# Designing an antibody Fv against a DUF370 protein

The target is a DUF370 domain-containing protein from Bacillota.

Target sequence: MFLHVGDDVVVSLKDLILILDLRSAAHAEATRTFLRRCAAEGRVLSGSEANAKSVVVTRDGVHYSPISSLTLMRRANLLRQALPGQLVW

Starting Fv, numbered sequentially along each chain: VH: EVQLVESGGGLIQPGGSLRLSCVVSGFNLSISEISWIRQAPGKGLEWVSVILEGDISDYADSVKGRFTISRDSSQNTLYLQMNSLRAEDTAVYYCARDPDIRAAWGQGTLVTVSS VL: DIQMTQSPSPLSASVGDRVTITCQASQDEYVELNWYQQKPGKAPKLLIHDVDILEAGVPSRFSGSGSGTDFTFTISSLQPEDIATYYCQQISLDTITFGGGTKVEIK

Backbone model:
Amino acid sequence: MFLHVGDDVVVSLKDLILILDLRSAAHAEATRTFLRRCAAEGRVLSGSEANAKSVVVTRDGVHYSPISSLTLMRRANLLRQALPGQLVW
Amino acid sequence: EVQLVESGGGLIQPGGSLRLSCVVSGFNLSISEISWIRQAPGKGLEWVSVILEGDISDYADSVKGRFTISRDSSQNTLYLQMNSLRAEDTAVYYCARDPDIRAAWGQGTLVTVSS
Amino acid sequence: DIQMTQSPSPLSASVGDRVTITCQASQDEYVELNWYQQKPGKAPKLLIHDVDILEAGVPSRFSGSGSGTDFTFTISSLQPEDIATYYCQQISLDTITFGGGTKVEIK
Repeated sequence: MFLHVGDDVVVSLKDLILILDLRSAAHAEATRTFLRRCAAEGRVLSGSEANAKSVVVTRDGVHYSPISSLTLMRRANLLRQALPGQLVW
Repeated sequence: EVQLVESGGGLIQPGGSLRLSCVVSGFNLSISEISWIRQAPGKGLEWVSVILEGDISDYADSVKGRFTISRDSSQNTLYLQMNSLRAEDTAVYYCARDPDIRAAWGQGTLVTVSS
Repeated sequence: DIQMTQSPSPLSASVGDRVTITCQASQDEYVELNWYQQKPGKAPKLLIHDVDILEAGVPSRFSGSGSGTDFTFTISSLQPEDIATYYCQQISLDTITFGGGTKVEIK
């Protein structure tokens, strides 16, 4: 299952670690430090900060997404419910 | 220019079935998130259903089990199959693209469920 | 589930007035909040995305603000073409709901 994160970029659900909301999380010093480190290490895999609402963090690096963190999380939850062996409680 | 055009509305008796169509252009339907949203006459907006890539779908509780969202990407068409229709399903039905990218709405199609 | 209470409804104002519409969420959840304009016989049009982001081509007299459970939509100087019904829409992890709408009229 793949999550579309904008600009025809997809991320495998198995590689997805977390989704950051740039409007709130960008104020945290730890988040800014992490994202600066990702840029310095060449681990910004797609997108740009200028138009981004969220950051999709994967095992291989990060994707800047124009899609909100809530929308991406809701879509990820719907996709996980469709996987074999997942149940809605 | 993004366009969404709904059709298939009409008058139907309670318990009947109807299939709505939404023909899209100007974007790739196969990877898009599209919703059906309805508005009863003189009332507010109500979300009905959504479809994502891979034909993953979700429904409002009020229509779950009665309505089915689907698409045929080769025809650029989204469908809403409505079964076991009730008077409270009377509404203008809109198809709408995900507001997080570039929101776009059709002009709607009227469904009237009445004896 | 999050329910949105929208007020006032209806609202009468004069051309040039500052108009304020509020939406209150039933729960203090993290939500995306959008504002739509709907004119009679027309489909809704998105004006403001994710609390305060103006959509392209939307006049700067429209604005949004808020956080937590309380969200505000403002028209800084009401124009005749702004006569419409305005809806908030919340998107959370589990639900998508609209407010009841506010019909704005010129008095």

All structures and binding changes here are computational predictions, unconfirmed by measurement.

## Candidate 1

Q: Is VH E33Y predicted to strengthen or weaken the complex with the target?

A: Neither, so the starting design remains the running best. The start has no reliable modelled placement on the target, which leaves the contacts of Glu33 in CDR-H1 unknown. Tyrosine trades its negative charge for an aromatic ring that lies against target Arg75, with no evident benefit.

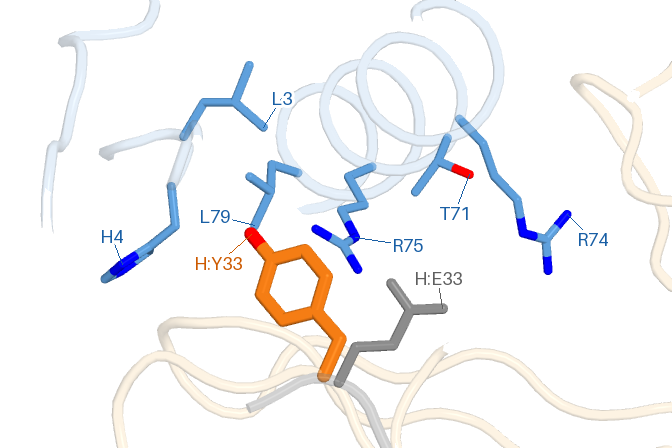
VH E33Y near target His4, Arg74 and Arg75, with the old side chain gray, the new one orange and target residues blue. In every panel, a dashed line is a polar contact in that particular model; the description keeps to bonds found in a majority of the models.

## Candidate 2

Q: True or false: VH I31V strengthens predicted binding.

A: False; predicted binding is essentially unchanged. This CDR-H1 substitution shortens a branched hydrophobic side chain by one carbon, and the valine finds no consistent partner on the target. VH Ile31 stays.

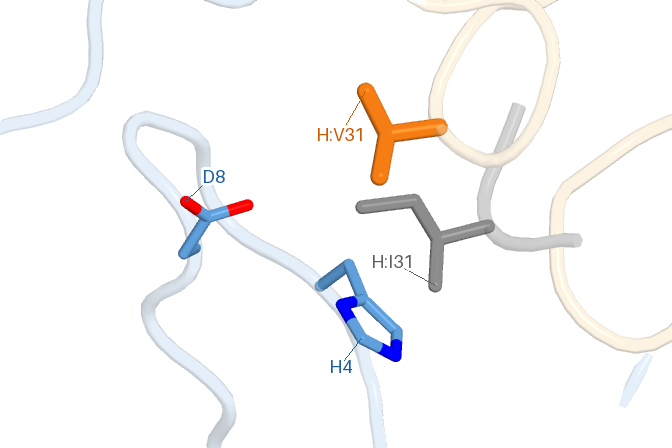
VH I31V with target His4 and Asp8.

## Candidate 3

Q: Could you help me understand how VH I101E affects recognition of the target?

A: Predicted recognition improves, making this the running best. In place of a hydrophobic CDR-H3 residue whose placement was uncertain, Glu101 forms a salt bridge with target Arg75, hydrogen-bonds to His4 and rests against Ile67. Pairing a carboxylate with that arginine plausibly helps the Fv settle on one site.

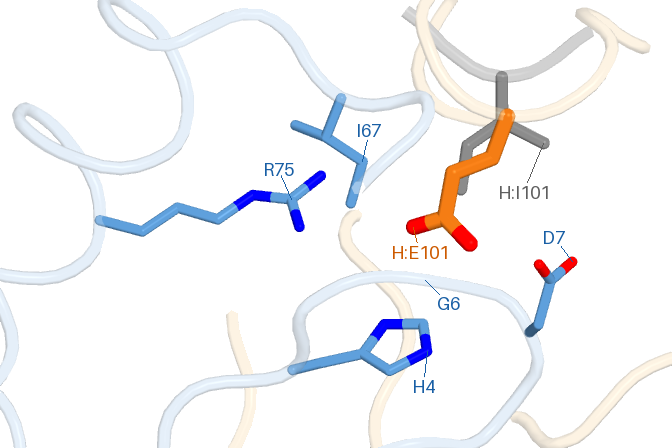
VH I101E with target His4, Ile67 and Arg75.

## Candidate 4

Q: What is your verdict on VH D100E + VL V31I: a help, a hindrance, or neither?

A: A help to predicted binding, and both substitutions carry forward. In CDR-H3, Asp100 forms a salt bridge with target Lys53, touches Ile67 and hydrogen-bonds to the Ser68 backbone. The longer glutamate keeps these, gives up other hydrogen bonds to target Ser68 and Thr71, and leans against Thr71 instead. In CDR-L1, valine and isoleucine alike only graze target Leu70.

Elsewhere, VH Leu52 now meets target Leu79, VH Ile56 meets target Met1, and VH Asp98 pairs with target Arg74. The Fv may sit more snugly, but neither substitution can be credited alone.

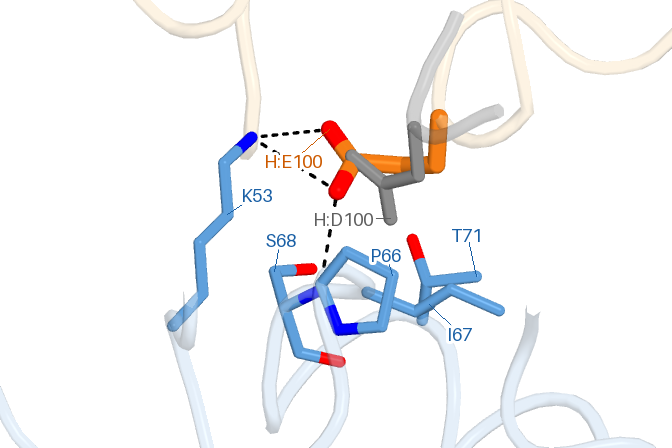
VH D100E with target Lys53, Ile67, Ser68 and Thr71.

## Candidate 5

Q: Does VH D98R strengthen or weaken the modelled complex?

A: It greatly weakens the modelled complex and is dropped. Asp98 in CDR-H3 forms salt bridges with target Arg74 and Arg75, whereas with arginine here the Fv can no longer be placed reliably. A long, positive side chain facing these arginines probably brings repulsion and crowding.

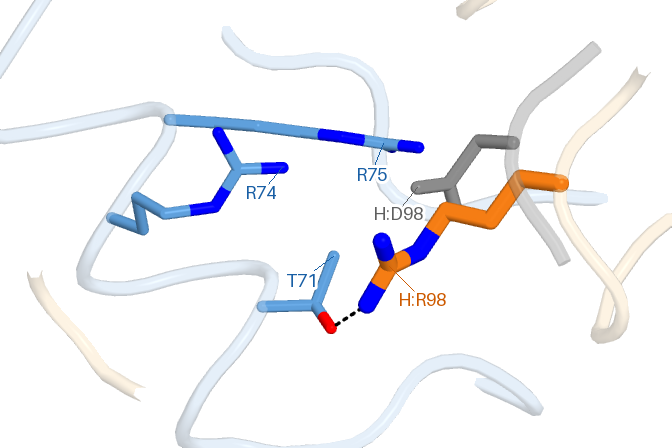
VH D98R with target Thr71, Arg74 and Arg75.

## Candidate 6

Q: True or false: VH D98Q strengthens computed binding.

A: False; computed binding is about the same, and VH Asp98 stays. Neutral glutamine replaces the salt bridges to target Arg74 and Arg75 with a hydrogen bond to Thr71. VH Glu100 shifts its packing from target Thr71 to Ser68 and hydrogen-bonds to Thr71, while VH Leu52 loses target Leu79.

Since the negative charge proves replaceable, the damage from D98R more likely comes from adding arginine than from removing aspartate.

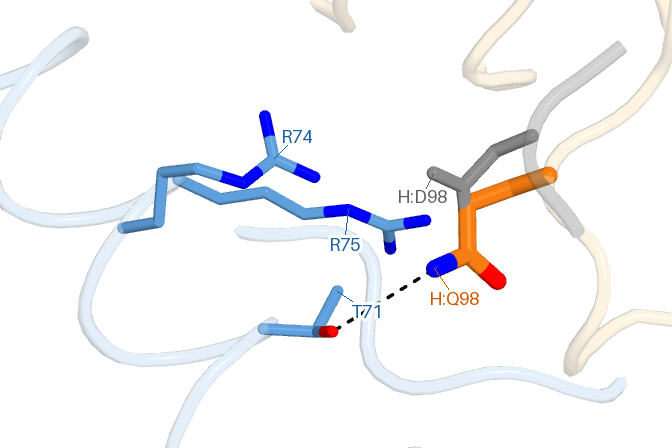
VH D98Q with target Thr71, Arg74 and Arg75.

## Candidate 7

Q: I wonder, what does VL I31L do to recognition of the target?

A: Predicted recognition looks essentially the same, so VL Ile31 remains. Leucine moves the branch point of this CDR-L1 side chain, but both isomers merely brush target Leu70. The contact is probably too marginal for that difference to matter.

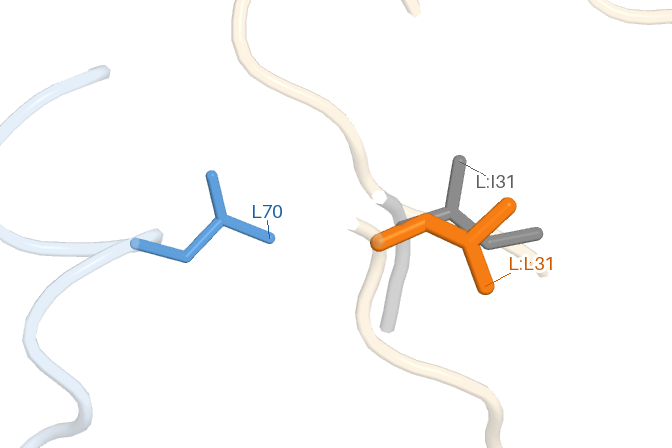
VL I31L with target Leu70.

## Candidate 8

Q: Would you call VL D50Y a help, a hindrance, or neither?

A: Neither, really, in the prediction, and VL Asp50 stays. This CDR-L2 aspartate forms a salt bridge with target Arg23. Tyrosine instead makes a backbone hydrogen bond with Arg23 and lies against target Arg23, Lys53 and Ser68. Meanwhile, VH Leu52 loses target Leu79 and VH Asp98 loses its bridge to target Arg74. The added packing and the losses may cancel.

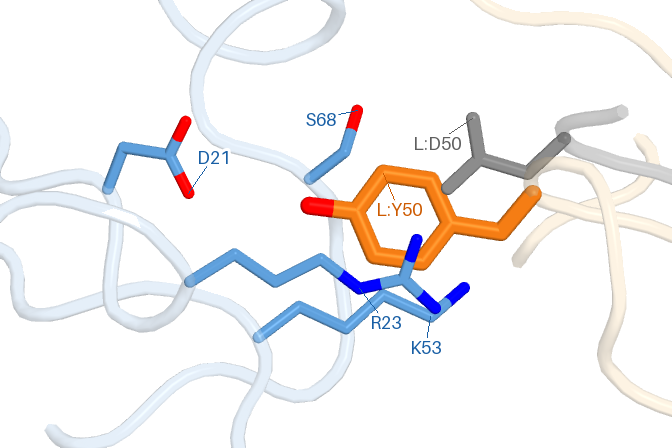
VL D50Y with target Arg23, Lys53 and Ser68.

## Candidate 9

Q: Is VH I56V expected to strengthen or weaken the complex?

A: It is expected to strengthen it, and it joins the running best. Ile56 in CDR-H2 sits on a hydrophobic patch formed by target Met1, Leu79 and Ala82. The smaller valine keeps those neighbours and adds Leu78, although VH Leu52 parts from target Leu79 and VH Glu53 from target Phe2. Valine may fit more comfortably, but these mixed changes do not fully explain the gain.

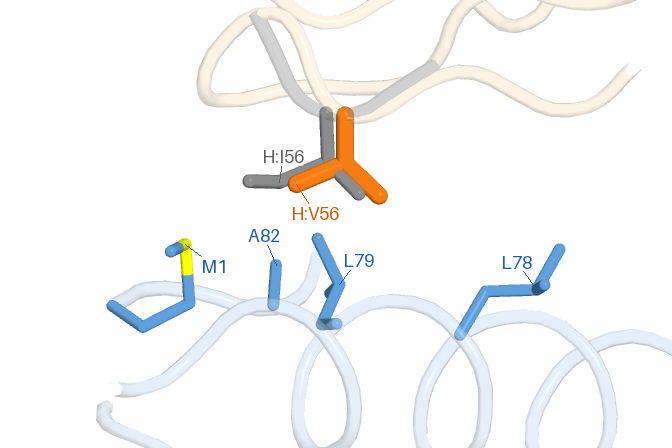
VH I56V with target Met1, Leu78, Leu79 and Ala82.

## Candidate 10

Q: True or false: VL I96V strengthens modelled binding.

A: False; modelled binding hardly moves, and VL Ile96 is retained. Either side chain at this CDR-L3 position only skims target Arg74. The same trimming that helps at VH position 56 presumably has little packing to alter here.

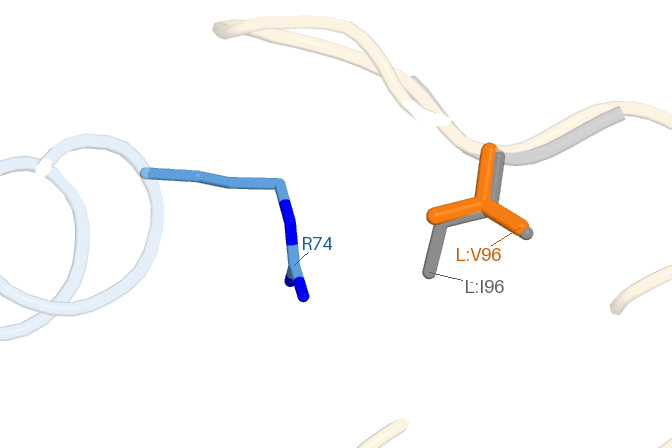
VL I96V with target Arg74.

## Candidate 11

Q: Could you explain the effect of VH L52I on recognition of the target?

A: Recognition is predicted to improve, and the substitution is kept. Leu52 in CDR-H2 rests against Arg75 and Leu78 in a helical part of the target. Isoleucine holds both and recovers the contact with target Leu79. The side chains are equal in size, so branching nearer the backbone probably matches this surface better.

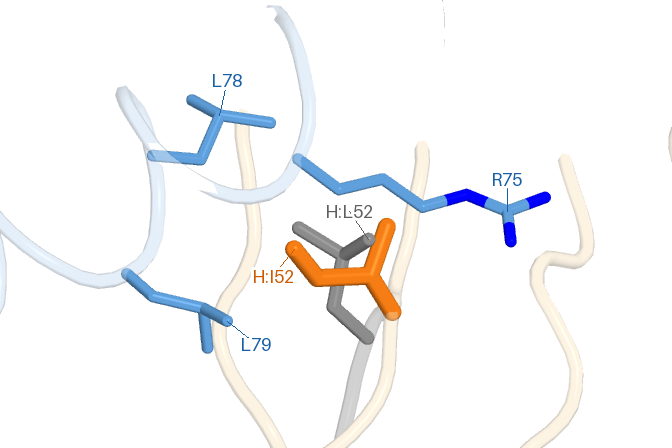
VH L52I with target Arg75, Leu78 and Leu79.

## Candidate 12

Q: Could you give me your verdict on VH E33R: a help, a hindrance, or neither?

A: A large hindrance to predicted binding, so VH Glu33 stays. In the running best, this glutamate forms salt bridges with target Arg74 and Arg75 and lies along Arg75. Arginine still touches Arg75, but puts like charges close together.

VH Asp98 also loses its bridge to target Arg74, VH Ile31 leaves target Asp8, and VH Glu100 loses its hydrogen bond to the target Ser68 backbone. New contacts from VH Asp58 and VL Ile96 to target Arg74 do not compensate. Repulsion is the likely cause. Uncharged tyrosine makes no difference in candidate 1, though that comparison is with a poorly defined starting complex.

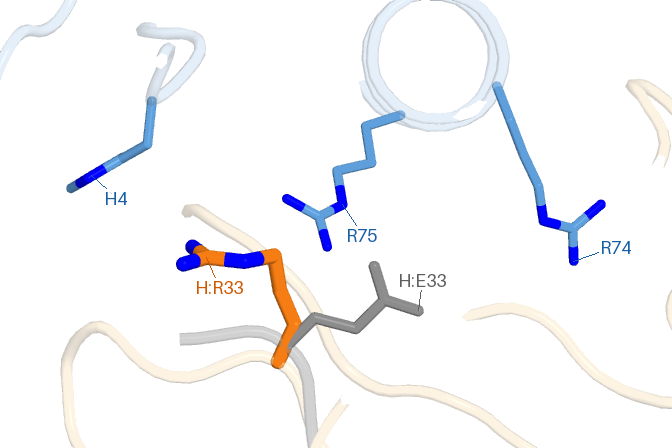
VH E33R with target His4, Arg74 and Arg75.

## Candidate 13

Q: Does VH L29F + VH E53V + VL Y30S strengthen or weaken the computed complex?

A: It strengthens the computed complex, and all three enter the running best. At position 29 in CDR-H1, neither leucine nor phenylalanine engages the target consistently. In CDR-H2, Glu53 hydrogen-bonds to the target His4 backbone and touches His4 and Leu79, whereas valine only grazes these and Phe2. In CDR-L1, Ser30 keeps the tyrosine's contact with target Leu70 but loses its hydrogen bond to Asp21.

Elsewhere, VH Ile31 gains packing with target Val10 and VL Asp50 with target Lys53, while VH Glu101 loses its hydrogen bond to target His4. The contacts offer no clear explanation, and no single substitution can take the credit.

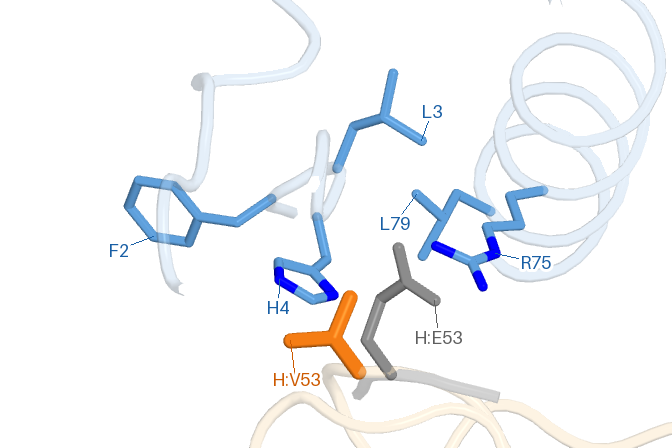
VH E53V with target Phe2, His4 and Leu79.

## Candidate 14

Q: True or false: VH N28T strengthens predicted binding.

A: False; predicted binding stays about level, and VH Asn28 remains. This CDR-H1 asparagine just reaches target Asp8, and threonine turns that into a hydrogen bond. However, VL His49 in the framework loses its hydrogen bond to target Lys53, which may offset the gain.

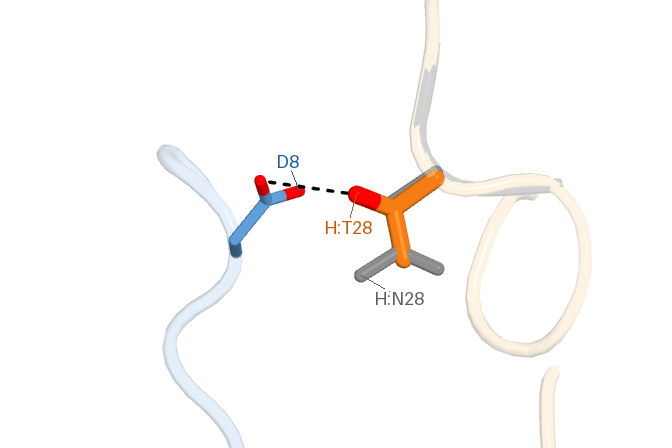
VH N28T with target Asp8.

## Candidate 15

Q: Can you help me see how VH I52Y + VH V56I affects recognition of the target?

A: Predicted recognition suffers badly, and neither substitution is kept. VH Tyr52 still touches target Arg75 and Leu78 and adds a hydrogen bond to Arg74, but loses Leu79. VH Ile56 meets the same target residues as valine.

Around them, VH Glu33 and Asp98 lose their salt bridges to target Arg74, and VH Glu101 loses its bridge to target Arg75. New contacts between VH Glu33 and target His4, and a bridge from VH Asp58 to target Arg74, do not make up for this. Added bulk in CDR-H2 may disturb the charged network, though tyrosine is never tested alone.

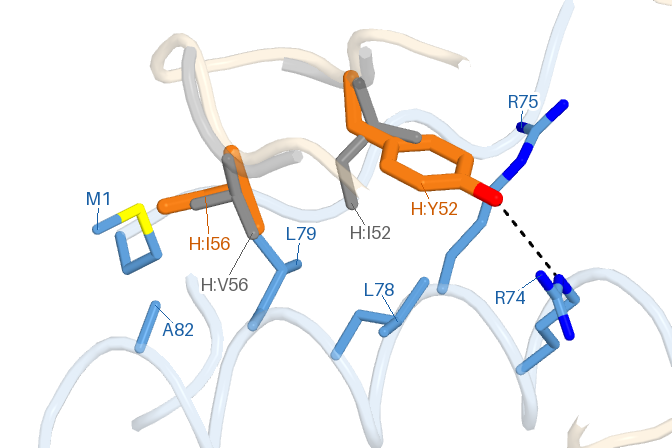
VH I52Y + VH V56I with target Met1, Arg74, Arg75, Leu78 and Leu79.

## The overall best design

Candidate 13 is the overall best, with a confidently modelled interface and far better predicted binding than the start. It carries VH L29F + L52I + E53V + I56V + D100E + I101E and VL Y30S + V31I.

Final sequence: VH: EVQLVESGGGLIQPGGSLRLSCVVSGFNFSISEISWIRQAPGKGLEWVSVIIVGDVSDYADSVKGRFTISRDSSQNTLYLQMNSLRAEDTAVYYCARDPEERAAWGQGTLVTVSS VL: DIQMTQSPSPLSASVGDRVTITCQASQDESIELNWYQQKPGKAPKLLIHDVDILEAGVPSRFSGSGSGTDFTFTISSLQPEDIATYYCQQISLDTITFGGGTKVEIK

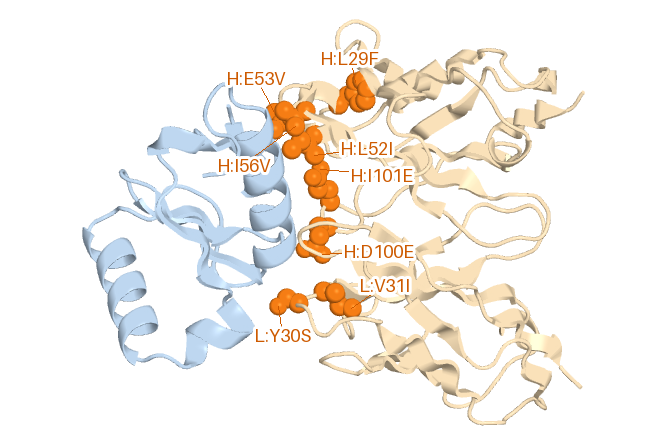
The final complex, with the target pale blue, the binder pale orange and side chains that differ from the start as orange spheres.

## What this target wants from a binder

The predictions favor acidic side chains facing the target's basic residues. VH Glu33 and Asp98 pair with target Arg74 and Arg75, VH Glu101 with Arg75, VH Glu100 and VL Asp50 with target Lys53, and VL Asp52 with target Arg23. Neutral glutamine is tolerated at VH position 98.

Beside this network, they favor compact, branched hydrophobic residues, VH Ile52 and Val56, against the patch around target Leu78 and Leu79. Further packing comes from VH Ile31 at target His4, Asp8 and Val10, and from VL Ser30, Glu32, Ile91 and Leu93 along target Leu70, Met73 and Arg74, though most of these VL positions go untested.

Conservative swaps at glancing contacts offer little on their own. Above all, the predictions favor keeping arginine out of VH positions 33 and 98, and avoiding the combined enlargement of VH positions 52 and 56.